Researcher: The target is a minor tail protein. Its sequence: MTEYAGLYTPVNFVDPPTPSGLPEDLTPVGYITHDERGFITGSMFCQPRCVESNAMGRLYLRHDNYSASKALWYVQGGALVARPMLPYTLRENVLVGVPQGATLRIEGVEYTADGTDIELSFSHSGTFIVEVDPFPYQAFEVEVEYEAPTQS

The starting design, a 70-residue minibinder: GRVEISPDGRTIRLTDADGNVVVFSEPPPDEPDADPEIVSYDANGNVLSRQHVVEEIFEEKLAYYLRLLQ

In silico complex, binder last:
Amino acid sequence: MTEYAGLYTPVNFVDPPTPSGLPEDLTPVGYITHDERGFITGSMFCQPRCVESNAMGRLYLRHDNYSASKALWYVQGGALVARPMLPYTLRENVLVGVPQGATLRIEGVEYTADGTDIELSFSHSGTFIVEVDPFPYQAFEVEVEYEAPTQS
Amino acid sequence: GRVEISPDGRTIRLTDADGNVVVFSEPPPDEPDADPEIVSYDANGNVLSRQHVVEEIFEEKLAYYLRLLQ
């Protein structure tokens, strides 16, 4: 009988990995999953022998603080790093200091910052919430009060 | 295999032919920013893994496991 273990075989939700014989492979440990930028996409608490099957090709970092908040942390250089606060300025309806590539969301519509000052204009007067995600800086939101020009 | 959905629709329990179980859980409605959870059990009920993943990955894994049930 050859090595027909069923590692891929039918209906295994959890591939029973071939035991390594090492006790440390059987004790669950924490992992952070992340993308190529280092944005945290999740966490896994599992036996080391299961990490590859649970990751399903995603990047991961073994870390005791595997439940670190993706709002406050990211992965850089194989380490967990705090996301800094962005030093932005809001002058009435002009948002200054938002780096190129940051995502803005206004009334459900997403925009990408080009790195220049962002002048916010709306079709009507009101109070608008602008959500900004300038990864790796922490996400934030601002409240903009806008008074539309009088129309004829 | 077998698929069981909780009354509130937030938990989906998948059982394979060998009795292994994977449970997919959305976070509670009062914690909308929390990440969904995936817990795997062997046929004896032992926890094999516990994951928290962003919604996109949660949905991808759910689709993958559903295909395994055939």
């Amino acid at each position: 009988m050859t090595e027909y273990a069923g590692l891929y075989t039918p209906v295994n939700f959890v591939d029973p990995p071939t035991p390594s014989g090492l006790p440390e492979d059987l004790t669950p440990v924490g992992y952070i999953t992340h993308d190529e930028r280092g944005f945290i996409t999740g966490s896994m608490f599992c036996q080391p022998r299961c990490v590859e099957s649970n990751a399903m090709g995603r990047l991961y970092l073994r870390h005791d603080n595997y439940s670190a908040s993706k709002a406050l942390w990211y992965v850089q250089g194989g380490a967990l790093v705090a996301r800094p606060m962005l030093p932005y300025t809001l002058r009435e309806n002009v948002l200054v200091g938002v780096p190129q590539g940051a995502t803005l969301r206004i009334e459900g519509v997403e925009y990408t910052a080009d790195g220049t000052d962002i002048e916010l204009s709306f079709s009507h007067s009101g109070t608008f919430i602008v959500e900004v995600d300038p990864f790796p800086y922490q996400a934030f939101e601002v409240e903009v009060e806008y008074e539309a020009p009088t129309q004829s | 295999g077998r698929v069981e959905i909780s009354p509130d629709g937030r938990t989906i329990r998948l059982t394979d032919a060998d009795g292994n179980v994977v449970v997919f859980s959305e976070p509670p409605p009062d914690e909308p920013d929390a990440d969904p959870e995936i817990v795997s059990y062997d046929a004896n009920g032992n926890v094999l893994s516990r994951q928290h993943v962003v919604e996109e990955i949660f949905e991808e894994k759910l689709a993958y496991y559903l295909r395994l049930l055939q």

Where does it sit?

Modeller: Along the target strand I40 to C46, which pairs with binder strand 5. The site also takes in target F13, V14, N54, M56, R58 and K70. All structures here are computed, not measured, as is every judgment of whether binding rises, falls or holds.

Researcher: The first candidate is V54S. Binder V54 forms a backbone hydrogen bond with target T41 and rests against T41 and K70.

Modeller: Computed binding goes down sharply, and no reliable pose emerges. Small, polar serine probably cannot replace valine's nonpolar contact.

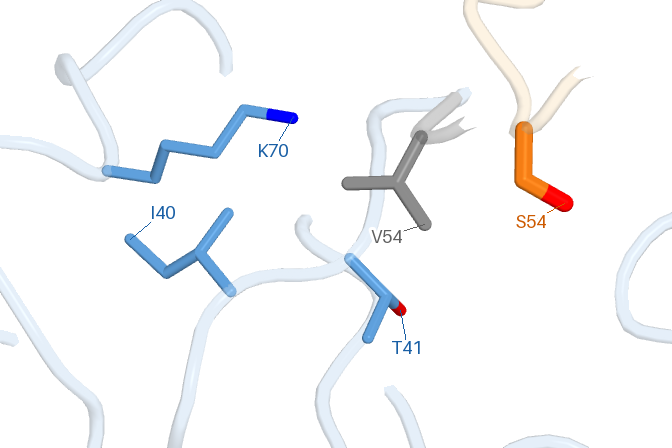
V54S near target I40, T41 and K70, with the old side chain gray, the new one orange and target residues blue. Throughout, dashed lines are the polar contacts of just the one model drawn; a bond that most other predictions lack is treated as absent in the text.

Researcher: What about H52K? Binder H52 pairs backbones with target S43.

Modeller: It is predicted to diminish binding. The backbone bond survives, so the contacts leave the loss unexplained.

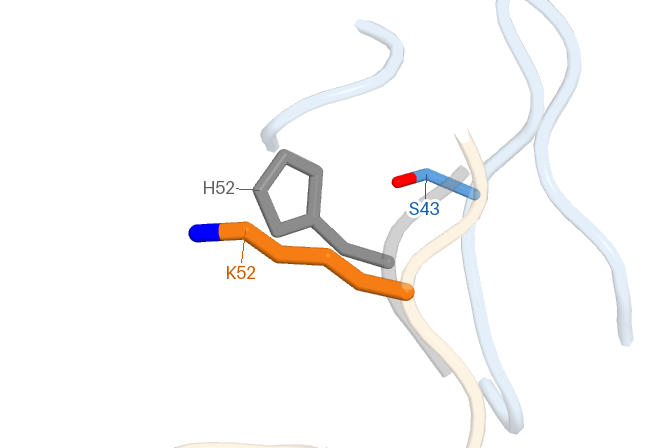
H52K beside target S43.

Researcher: Back at the binder valine lying against target T41 and K70, what does V54I do?

Modeller: It is expected to enhance affinity and becomes the best design so far. Isoleucine keeps the same contacts, and its extra carbon probably fills the space better.

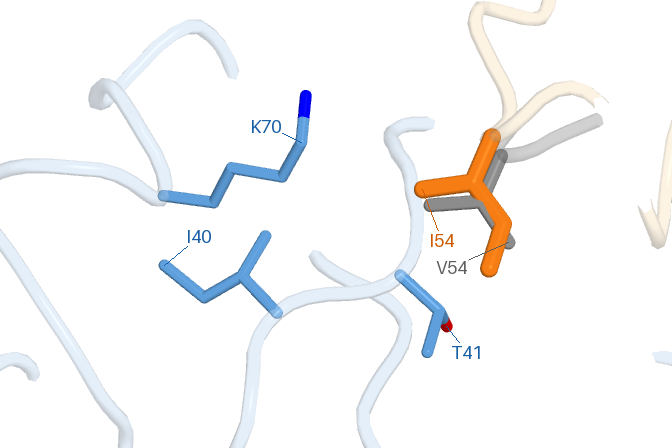
V54I with target I40, T41 and K70.

Researcher: And I57V? Binder I57, in the helix, leans on target T41 and R58.

Modeller: Predicted binding is about the same, so isoleucine stays. Valine reaches only R58, suggesting that the T41 contact is dispensable here.

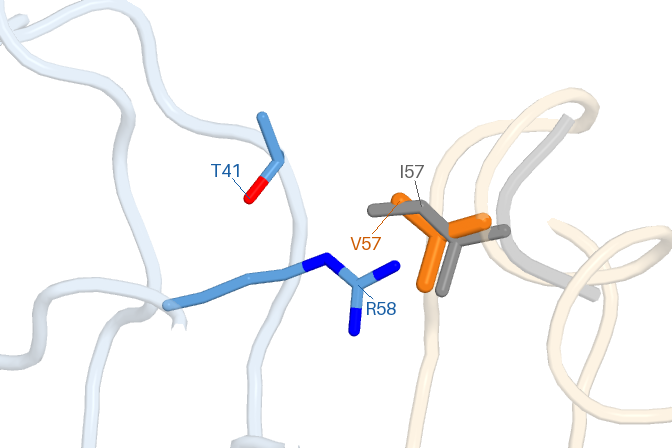
I57V near target T41 and R58.

Researcher: Next is R50L. Binder R50 shares a backbone hydrogen bond with target F45.

Modeller: It comes out level in the prediction and is not kept. The bond persists, while binder S49 loses a hydrogen bond to target N54. Arginine's charge seems unnecessary.

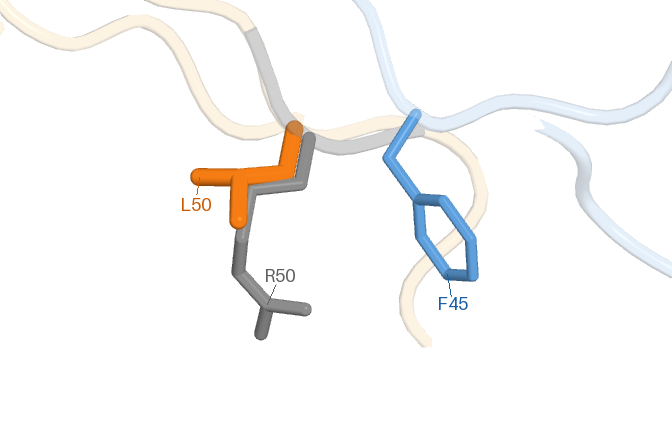
R50L beside target F45.

Researcher: Binder N20 only grazes target N12 and F13. How does N20Y fare?

Modeller: Computed binding hardly moves, so asparagine remains. Tyrosine settles against target V14, but that contact apparently brings no net gain.

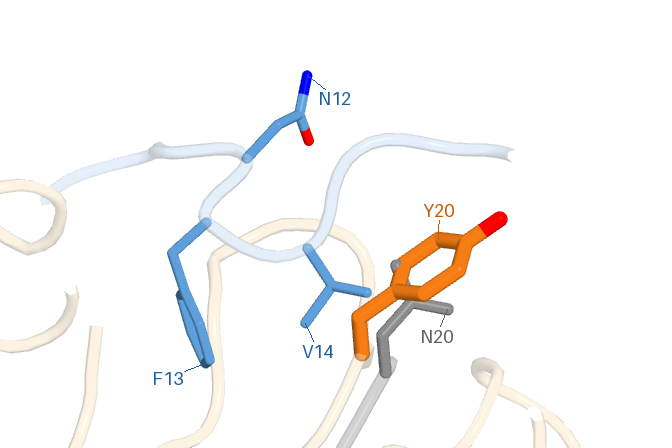
N20Y with target N12, F13 and V14.

Researcher: What about R50I, replacing the binder arginine paired with target F45?

Modeller: It is predicted to boost binding and joins I54 in the best design so far. The backbone bond is unchanged. Unlike leucine, isoleucine branches at its beta carbon, which favors strands and may steady the pairing.

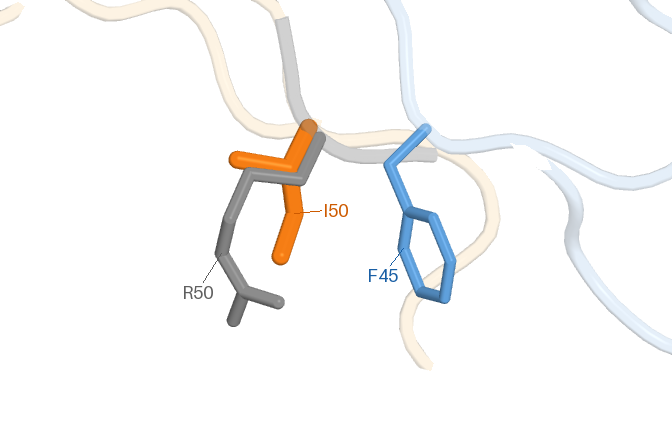
R50I beside target F45.

Researcher: Now I50R with H52K, at the binder residues paired with target F45 and S43?

Modeller: The candidate comes out behind in the prediction. Both backbone bonds hold, but the pose shifts and binder L68 leaves target F13. Arginine and lysine have each fared less well separately, so both may contribute.

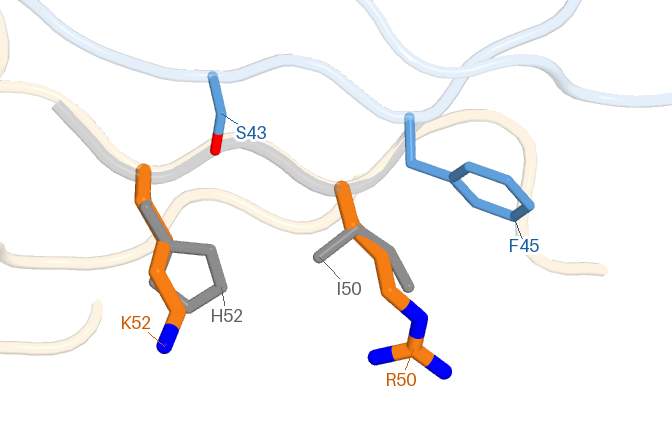
I50R and H52K with target F45 and S43.

Researcher: And I57Y, where the binder's isoleucine meets target T41 and R58?

Modeller: That is expected to reduce affinity. Tyrosine touches both, but the binder moves and its L68 loses target F13. The ring may be too bulky.

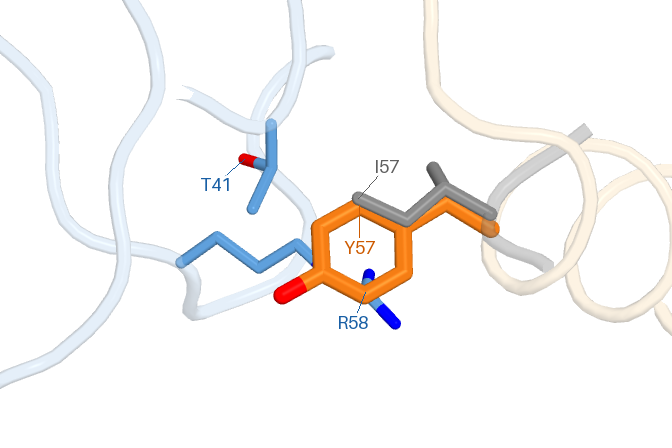
I57Y near target T41 and R58.

Researcher: Another candidate combines Y41F and I57T. Binder Y41 brushes target V14, while I57 rests on target T41 and R58.

Modeller: Computed binding drops steeply. Binder F41 has no lasting target contact, T57 keeps only R58, and the pose shifts, separating L68 from target F13. Valine gives up T41 without a penalty, so threonine's polarity or the missing tyrosine hydroxyl may matter, but neither mutation is isolated.

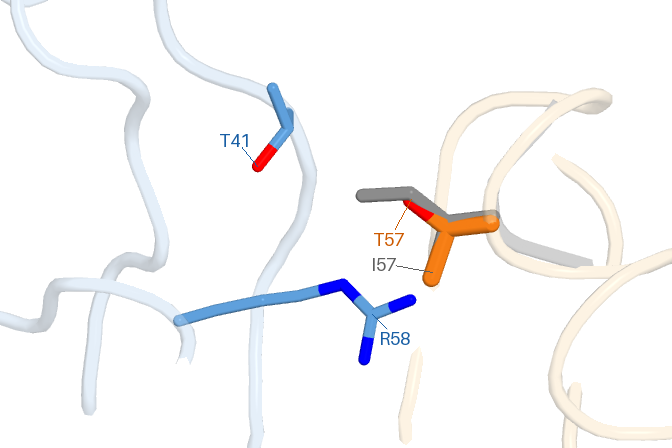
I57T near target T41 and R58.

Researcher: What does I50V do to the binder's backbone pairing with target F45?

Modeller: Predicted affinity is essentially unchanged, and I50 stays. The bond holds despite a shifted pose. Valine is also beta-branched, which fits the idea that strand preference matters here.

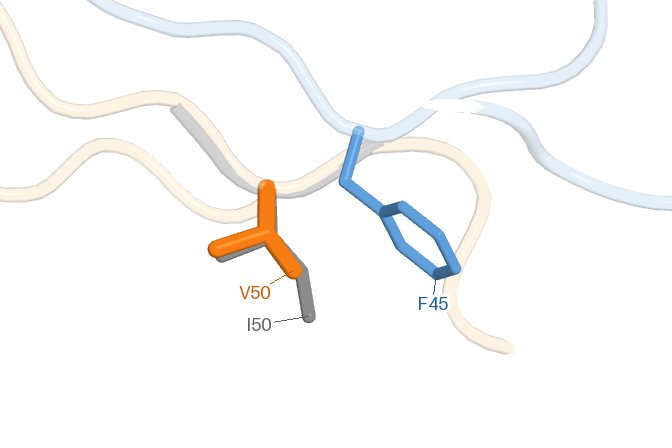
I50V beside target F45.

Researcher: How about L48M with H52Q? Binder L48 lies against target V14, and H52 pairs with target S43.

Modeller: Together they are predicted to diminish binding greatly, leaving no dependable pose. These flexible side chains might loosen the pairing strand, though their effects cannot be separated.

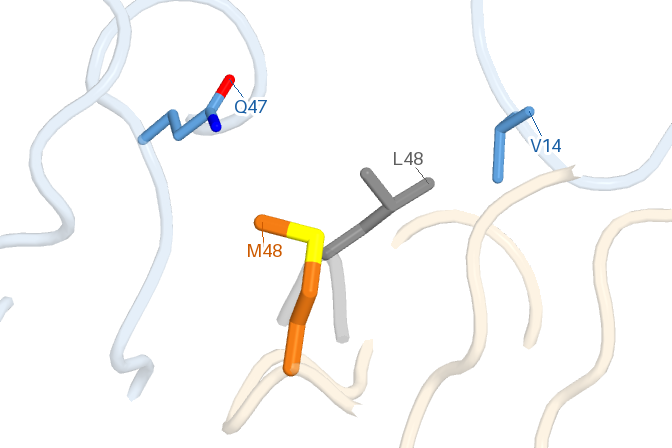
L48M near target V14 and Q47, with the variant laid onto the earlier design's pose.

Researcher: Then K61W? Binder K61 hydrogen-bonds to the backbone of target N54, lies on M56 and sits near the similarly charged R58.

Modeller: It comes out far behind in the prediction. Tryptophan touches all three but loses the hydrogen bond, and the pose moves, taking binder L68 off target F13. Its bulk probably displaces the helix, outweighing any relief from charge repulsion.

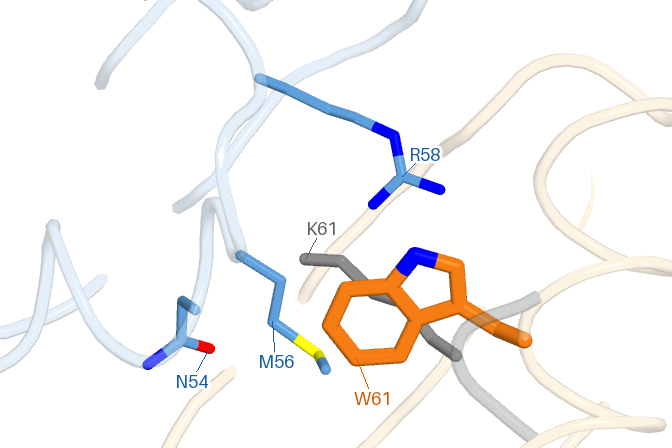
K61W with target N54, M56 and R58.

Researcher: Binder D35 forms a salt bridge with target K70. What happens with D35K?

Modeller: It is expected to reduce affinity severely. Binder K35 finds no stable partner, and K61 no longer sits close to target R58. The likely cause is trading an attraction to K70 for a repulsion.

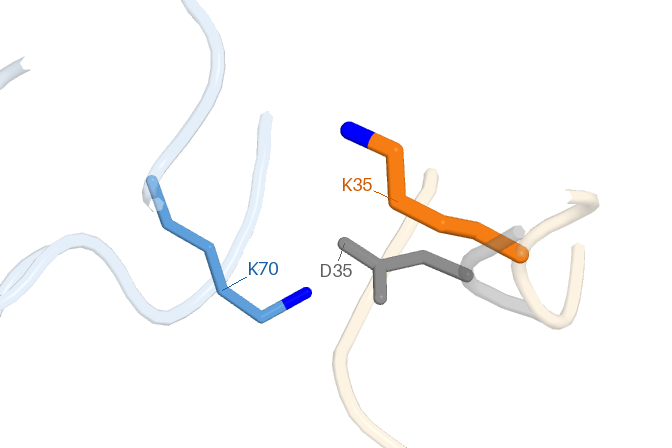
D35K near target K70.

Researcher: And S40I with E55R? Neither binder residue has a consistent target contact.

Modeller: Computed binding goes up, and both enter the best design so far. Binder I40 skims target V14 and N54, while R55 still makes no steady contact. Binder Y65 gains target M56, although S49 stops packing against target C46, and Q51 against N54. The helix may sit better, but neither mutation can be credited alone.

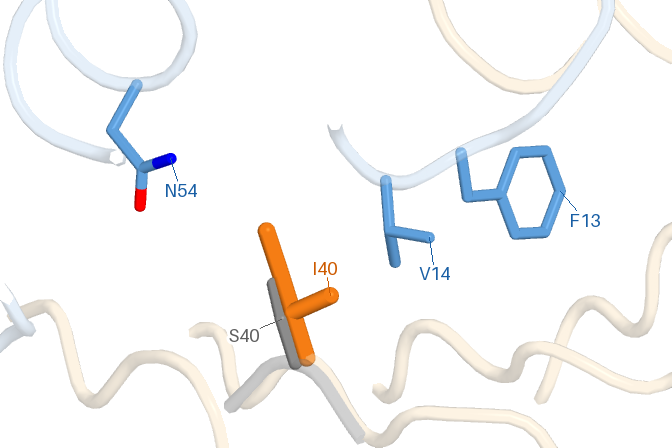
S40I with target F13, V14 and N54.

Researcher: What about H52V, at the binder histidine paired with target S43?

Modeller: The prediction shows no real difference, so histidine stays. The backbone bond remains, and binder Q51 rests against target N54 again. Strand-friendly valine seems an adequate substitute where lysine is not.

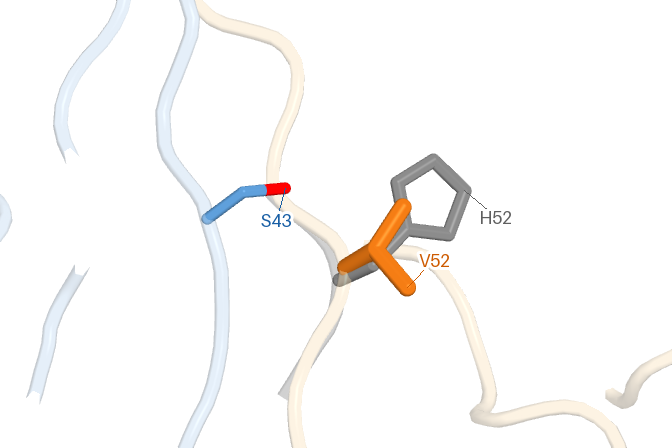
H52V beside target S43.

Researcher: Binder I40 lightly touches target V14 and N54. How does I40W compare?

Modeller: It is predicted to diminish binding. Tryptophan contacts target F13, V14, S53 and N54, and binder Q51 regains its packing with N54, but binder L68 loses F13. The large ring may crowd an existing hydrophobic cluster.

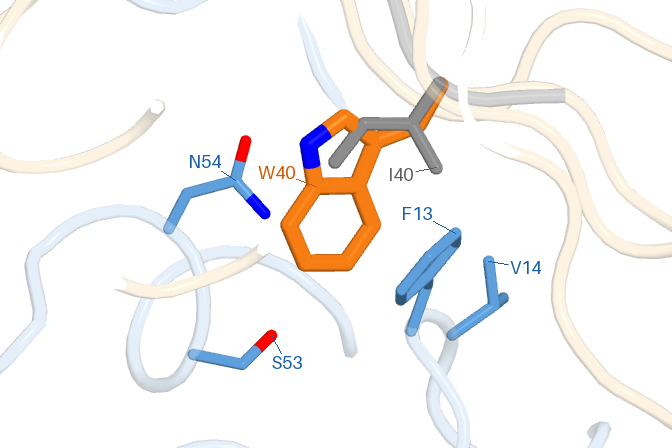
I40W with target F13, V14, S53 and N54.

Researcher: And L48V with K61Y? Binder L48 touches target V14, while K61 bonds to target N54's backbone and lies by M56 and R58.

Modeller: Computed binding goes down. Binder V48 touches target V14 and C50, and S49 regains C46. Binder Y61 hydrogen-bonds to target R58 and the backbones of N54 and A55, and lies against M56 and R58, while binder Y65 loses M56. An aromatic ring may again disturb the helix, though L48V could also be responsible.

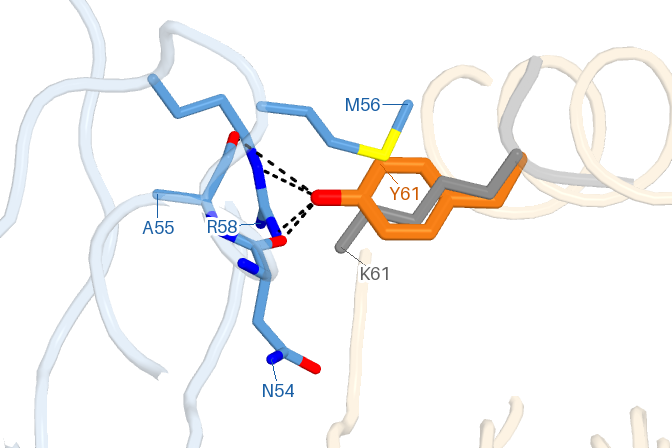
K61Y with target N54, A55, M56 and R58.

Researcher: Which design is best overall?

Modeller: The one carrying S40I, R50I, V54I and E55R. It comes out far ahead of the start in the prediction, with a confidently modelled interface. Its sequence: GRVEISPDGRTIRLTDADGNVVVFSEPPPDEPDADPEIVIYDANGNVLSIQHVIREIFEEKLAYYLRLLQ

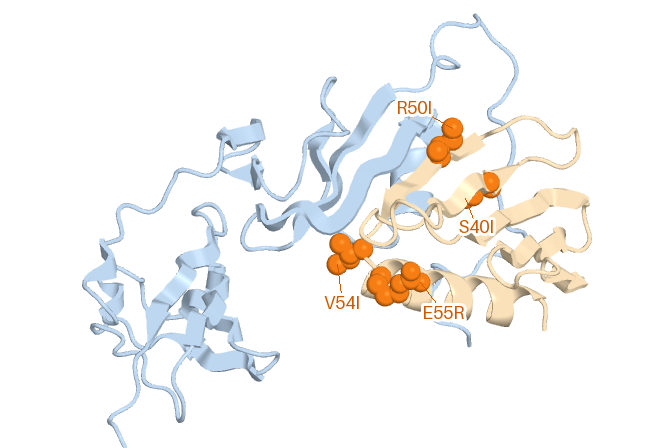
The final complex, with the target pale blue, the binder pale orange and side chains that differ from the start as orange spheres.

Researcher: So what does this target want from a binder?

Modeller: The predictions favor a strand whose backbone pairs binder positions 50, 52 and 54 with target F45, S43 and T41. They prefer isoleucine or valine at 50, histidine or valine at 52, and isoleucine at 54. Isoleucine or valine also suits binder 57, and I40 with R55 helps as a pair.

Target F13 is surrounded by binder L14, V22, Y65, L68 and L69, and every candidate noted as losing the L68 contact has weaker predicted binding. Binder Y64 and Y65 cover target M56, and K61 bonds to target N54's backbone. The predictions also favor an acid at binder 35 facing target K70. Binder E60 similarly meets target R58, though it is never varied.

They argue against lysine at binder 35 or 52, serine at 54, and large aromatics at 40, 57 or 61, where new contacts tend to come at the expense of existing ones.